# Mutational analysis of a minibinder against an HTH domain-containing protein

The target was an HTH domain-containing protein from Halogeometricum borinquense.

Target sequence: MDPEISAIAGVIDDQCSRCILVQAHEQYMSVSELADRCNVSESTIYRRLDPLREHGLISERKRPEADGHHFTEFRTNLDRLSIQITADGFDIEIQRRKPMAERLTDLVEKL

Starting binder sequence: MKISVFIKDGMLLIAVTVKPSEDEAWRRKLLDPERKEIENVEIRKEEDEIIYTMIQKSFKGWSRVLRKALKLLGQ

Predicted structure:
Amino acid sequence: MDPEISAIAGVIDDQCSRCILVQAHEQYMSVSELADRCNVSESTIYRRLDPLREHGLISERKRPEADGHHFTEFRTNLDRLSIQITADGFDIEIQRRKPMAERLTDLVEKL
Amino acid sequence: MKISVFIKDGMLLIAVTVKPSEDEAWRRKLLDPERKEIENVEIRKEEDEIIYTMIQKSFKGWSRVLRKALKLLGQ
């Protein structure tokens, strides 16, 4: 089994990681928001975010607060995982969310 | 056999696409009474393929799905 696929499969087998991926799919979410949505501690969210970041399944951004401090928000980077089994083994496709710059360019071109 | 995982409408979905020649063996594994996975399955039949779409509520492991698919291919 491809090591990347094995790692992604292991992450998706975790219920908390699945909740993070679903809840952060449509918008950026803070750790506090994810903990609330997934009904787990913030400590648990932090631990599960590490492997998601390591495998490129979640993106992060920093947001400034009015007091000058920053907080981090997260958004799911995985759109679709496809595994096709062939005579030679596996054909694996991972669709990730397009970067914001590419998405804005696509929108302008449609105008 | 093709396995797809994607997010739609706030849900994580798994779709398994099989050829007609694979379907009987796949259905036997899918209908395992101990797993109760059939209760959350939509079946769409096309000319050359059958697509089982499953909502993952109590899925325990990707490796189980992958091993089932590999075992079918090894026959």

All structures and binding effects described here were computed and would need experimental confirmation.

(1) The first variant carried V5I in strand 1 of the binder, where V5 formed a backbone hydrogen bond with target L81. Against the starting design, V5I was predicted to leave binding about unchanged, and it was not kept. Isoleucine preserved the bond and packed against target I12 and L81, but the added nonpolar contact apparently contributed little.

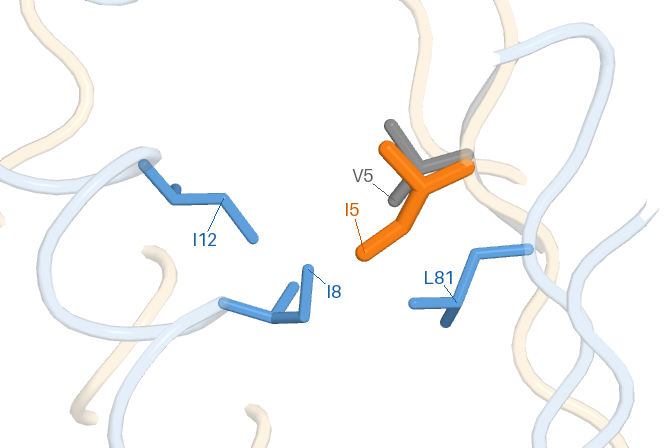
V5I with target I8, I12 and L81, showing the old side chain in gray, the new one in orange and target residues in blue. Only one of the repeated predictions is pictured each time, with dashes for its possible hydrogen bonds; a bond that most other predictions lack is treated as absent in the text.

(2) L12I altered a binder residue in strand 2 that rested against target R18. This was assessed as a probably neutral change, so the starting design remained the current lead. Isoleucine still met R18 and also reached target V22, suggesting that the two isomers covered this surface comparably well.

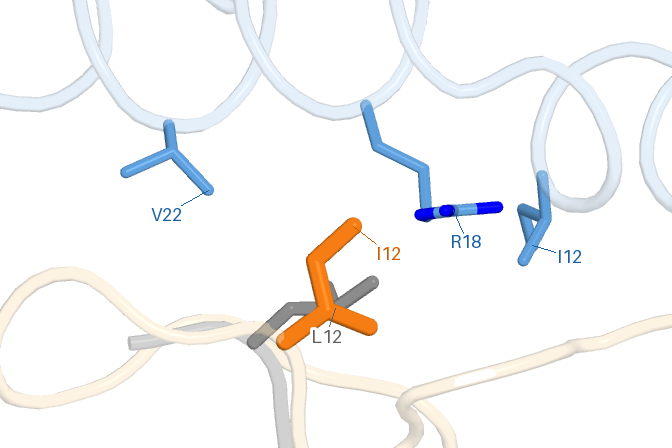
L12I with target I12, R18 and V22.

(3) L12M was combined with L66F. Binder L12 lay against target R18, whereas L66, in helix 2, had no stable target contact. Following these mutations, the binder was predicted to bind far more strongly, and it became the current lead. M12 contacted target R18 and L21, and F66 contacted target A9 and I12. Elsewhere, binder K2 met target S82, binder S4 hydrogen-bonded to that serine, and binder F59 met target Q15, while binder M1 lost its backbone bond to target I85. Flexible methionine and a larger aromatic ring plausibly reached nonpolar surface that the leucines had missed, although their contributions were not separated.

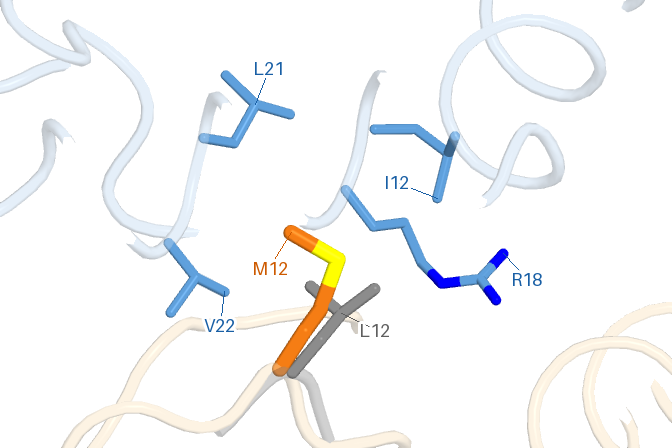
L12M with target I12, R18, L21 and V22.

(4) K2R replaced the strand 1 lysine that lay along target S82 and Q84. Evaluated computationally, it appeared to make little difference and was set aside. Arginine touched the same residues, as might be expected of another long, positively charged side chain.

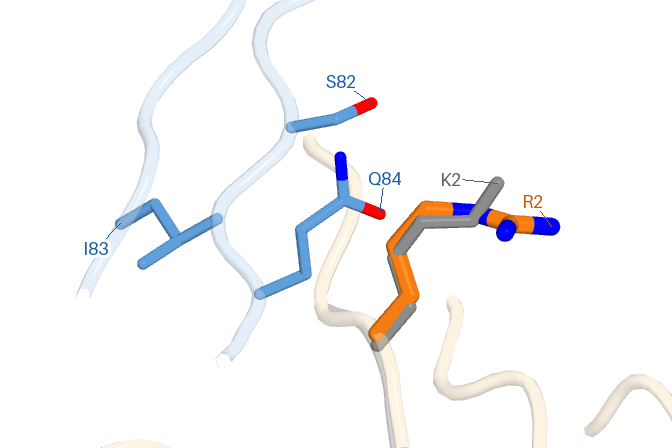
K2R with target S82, I83 and Q84.

(5) F66N put a small polar amide in place of the binder ring that contacted target A9 and I12. Relative to the current lead, it was predicted to give a poorer binder, and F66 was retained. Asparagine made no persistent target contact, and losses elsewhere included the hydrogen bond from binder S63 to target R18. Binder M1 regained its bond to target I85, and binder F59 and L70 reached target V22 and A9, respectively, but these gains evidently could not replace the ring's hydrophobic packing.

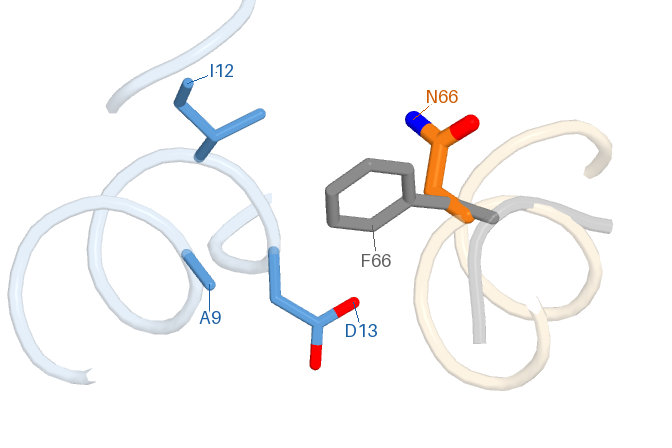
F66N with target A9, I12 and D13.

(6) F6Y added a hydroxyl to the strand 1 ring that leaned on target R80. The prediction marked it as probably neutral, and the current lead stood. Tyrosine kept the R80 contact, which suggested that the shared aromatic ring sufficed.

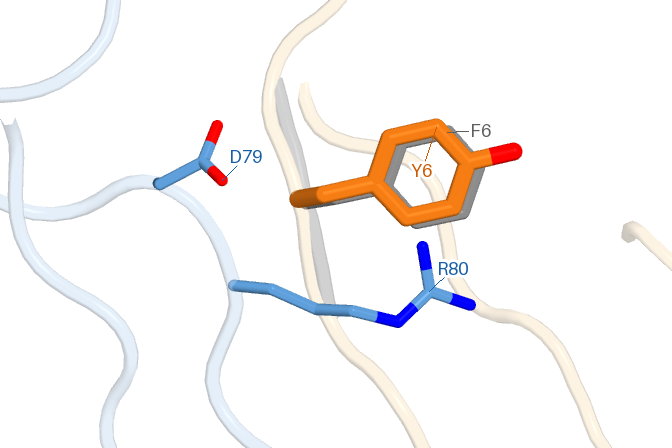
F6Y with target D79 and R80.

(7) F59P changed a helix 2 residue that touched target Q15 and hydrogen-bonded through its backbone to target R18. With this mutation, the binder was predicted to bind more strongly, and the variant became the current lead. Proline preserved both interactions, and binder V5 gained packing against target L81. The local contacts did not explain the gain; one possibility is that proline's restricted backbone steadied this part of the helix.

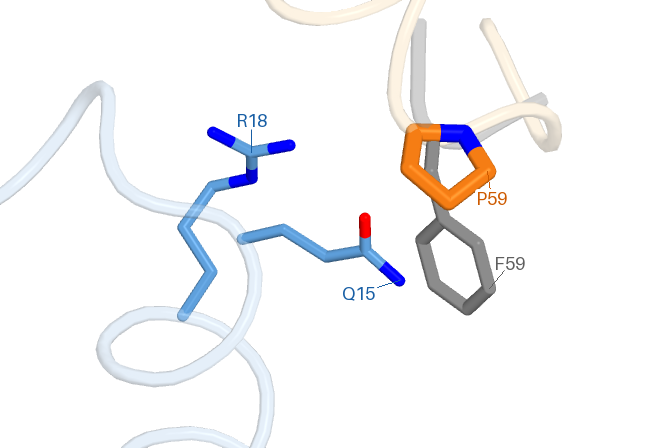
F59P with target Q15 and R18.

(8) K2R was next made in the P59 background, where binder K2 still contacted target S82 and Q84. On computational assessment, it looked equivalent to the current lead and was not adopted. Arginine held both contacts, while the packing of binder V5 against target L81 lapsed without evident cost.

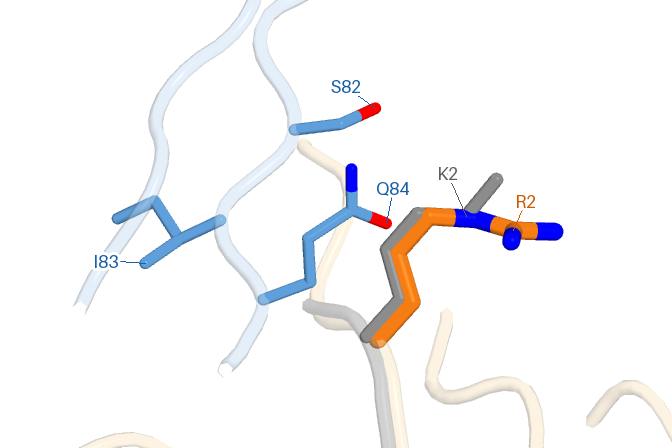
K2R with target S82, I83 and Q84.

(9) K2R and V5I were introduced together. Binder K2 touched target S82 and Q84, and binder V5 made both packing contact and a backbone bond with target L81. Against the current lead, the pair was predicted to leave binding much the same, and neither was carried forward. Both positions kept their partners; binder M12 gained contact with target V22, and binder S4 lost its hydrogen bond to target S82. These shifts may have been minor or may have offset each other.

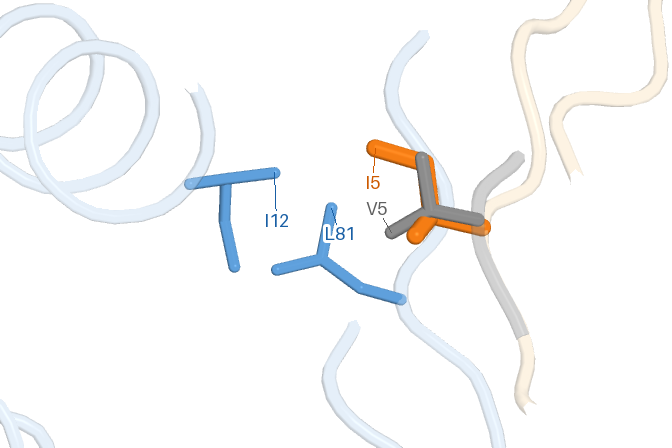
V5I with target I12 and L81.

(10) E47G removed an acidic side chain from a binder loop position with no sustained target contact. It was classed as probably neutral for binding and was not retained. Glycine likewise did not engage the target, so the changes in charge and flexibility presumably had little bearing on the interface.

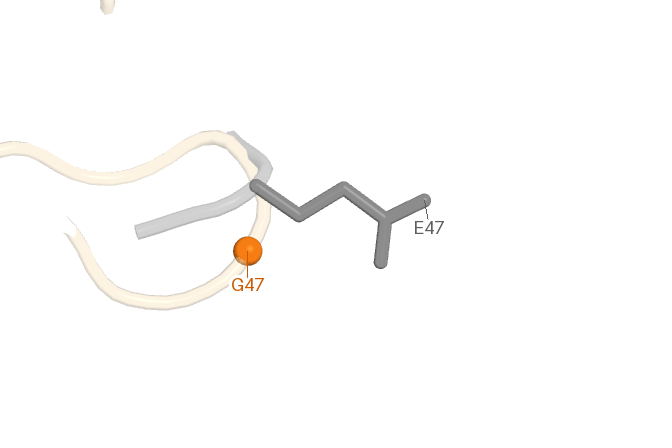
E47G, with no target residue near enough to be drawn.

(11) F66A cut back to a methyl group the binder side chain that, in the current lead, covered target A9, I12 and D13. Following this mutation, predicted binding was far weaker, and the variant was discarded. Alanine had no stable contact, and the binder shifted on the target. Binder V5 and P59 lost their packing against target L81 and Q15, respectively, and binder S63 lost its bond to the backbone of target D13, although the bond from binder M1 to target I85 returned. Together with F66N, this suggested that the large hydrophobic ring helped seat the wider interface.

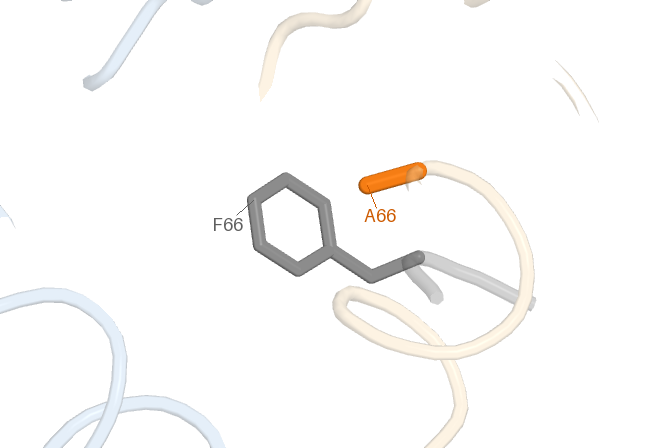
F66A, with the old binder superimposed on the new pose and no target residue near enough to be drawn.

(12) I7L moved the branch point of a strand 1 side chain that nestled against target L21, V22 and H25. In the calculations, it looked like an even exchange, and I7 stayed. Leucine retained V22 and H25 but not L21, implying that the latter contact was dispensable here.

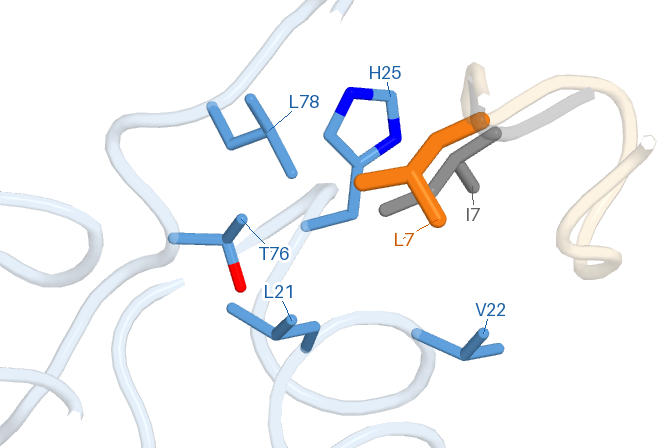
I7L with target L21, V22, H25, T76 and L78.

(13) I7V shortened the same binder side chain, which contacted target L21, V22 and H25. Compared with the current lead, it was predicted to bind about equally well and was not kept. Valine also touched only V22 and H25, consistent with a site that accepted several branched aliphatic shapes.

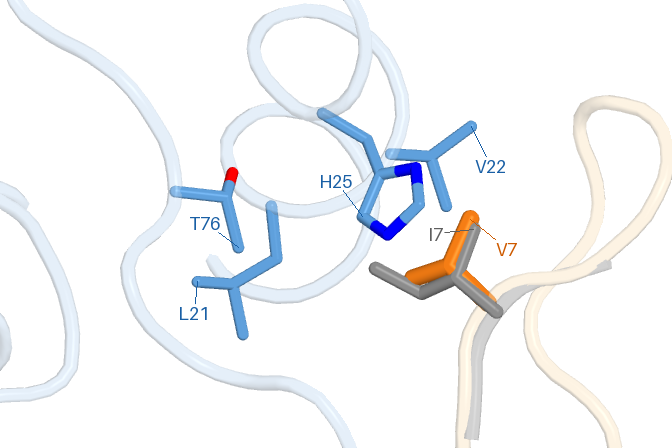
I7V with target L21, V22, H25 and T76.

(14) G10I was paired with R67Y. Binder G10, in a loop, only grazed target V22, while binder R67, in helix 2, lay against target D13 and formed a salt bridge with it. The variant was rated as probably a far worse binder and was rejected. It could not be placed reliably on the target, so its contacts were unknown. Tyrosine lacks the charge needed for the salt bridge, and isoleucine may have strained a loop suited to glycine; either or both could have been responsible.

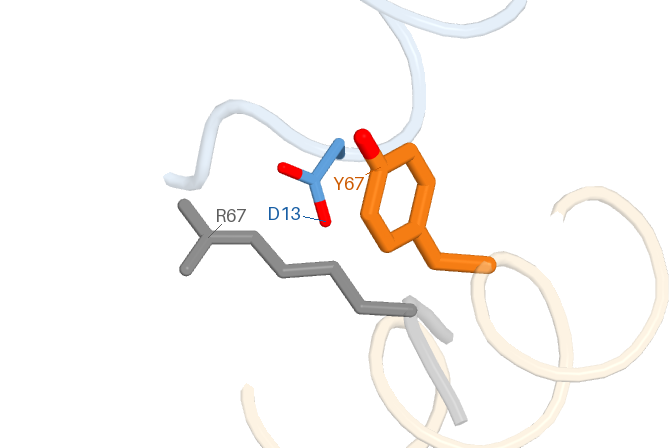
R67Y with target D13.

(15) S63N and G74A were made together in helix 2. Binder S63 hydrogen-bonded to target R18 and to both the backbone and side chain of target D13, and binder G74 had marginal contact with target F90. After these mutations, the binder was expected to bind about as strongly as before, and neither was retained. N63 kept the bonds to R18 and the D13 backbone but not the D13 side chain, A74 settled against F90, and binder P59 lost its backbone bond to R18. Added packing may have balanced the polar losses.

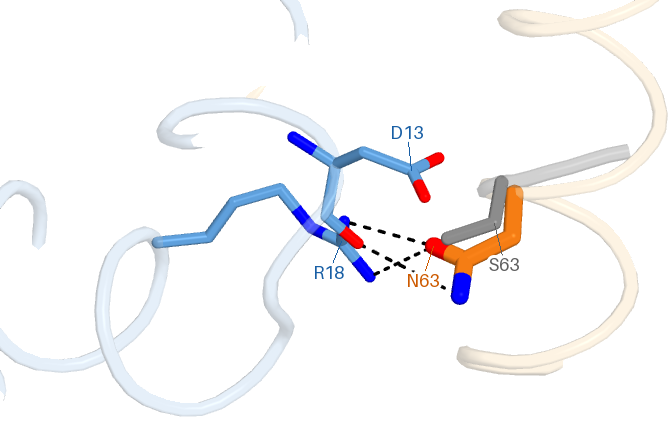
S63N with target D13 and R18.

(16) M11R placed a positive charge at a strand 2 position where methionine only brushed target V22. Examined computationally, it looked like an improvement and became the current lead. Arginine made similarly slight contact with V22, so direct contacts did not account for the result. It may have suited a partly exposed position better, or added longer-range attraction to the acidic target.

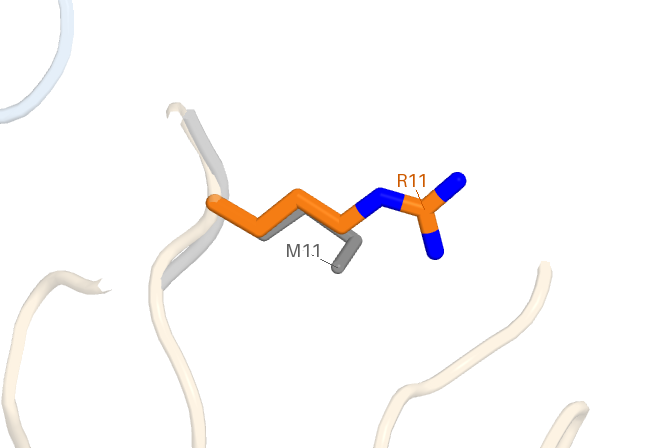
M11R, with no target residue near enough to be drawn.

The best design overall was variant 16, which carried M11R, L12M, F59P and L66F. It was predicted to bind far better than the starting design, and its interface was modelled with confidence.

Final binder sequence: MKISVFIKDGRMLIAVTVKPSEDEAWRRKLLDPERKEIENVEIRKEEDEIIYTMIQKSPKGWSRVFRKALKLLGQ

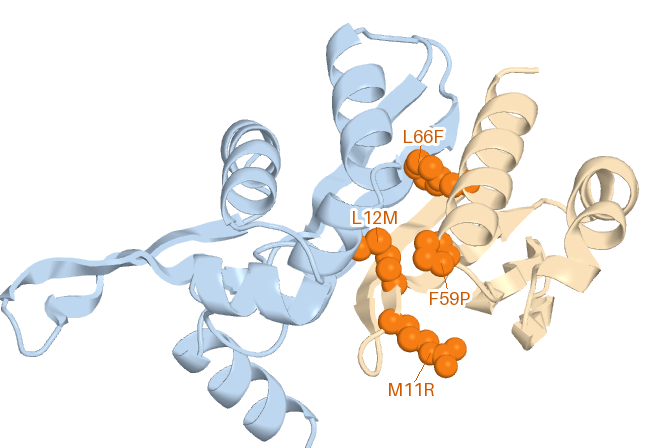
The final complex, with the target in pale blue, the binder in pale orange and side chains that differ from the start as orange spheres.

Overall, the predictions favored a binder that paired a strand with the target's strand and laid a helix across the neighboring surface. Binder I3 and V5 supplied backbone bonds to target I83 and L81, and binder S4 bonded to target S82. This binder strand tolerated conservative changes: lysine or arginine at position 2, phenylalanine or tyrosine at 6, and branched aliphatic residues at 5 and 7.

On the binder helix, the clearest preference was for a large hydrophobic ring at position 66, facing target A9 and I12. Proline was favored over phenylalanine at 59. The best design also kept a hydrogen-bonding side chain at 63 and arginine at 67 beside target D13, with binder W62 against target I12 and R18, and binder L70 and L73 against the nonpolar surface around target I83. In strand 2, arginine was favored at 11, and methionine at 12 reached target R18 and L21, although its separate benefit was not established. The predictions argued against small or polar replacements for binder F66, and against combining a bulky residue at 10 with loss of the positive charge at 67.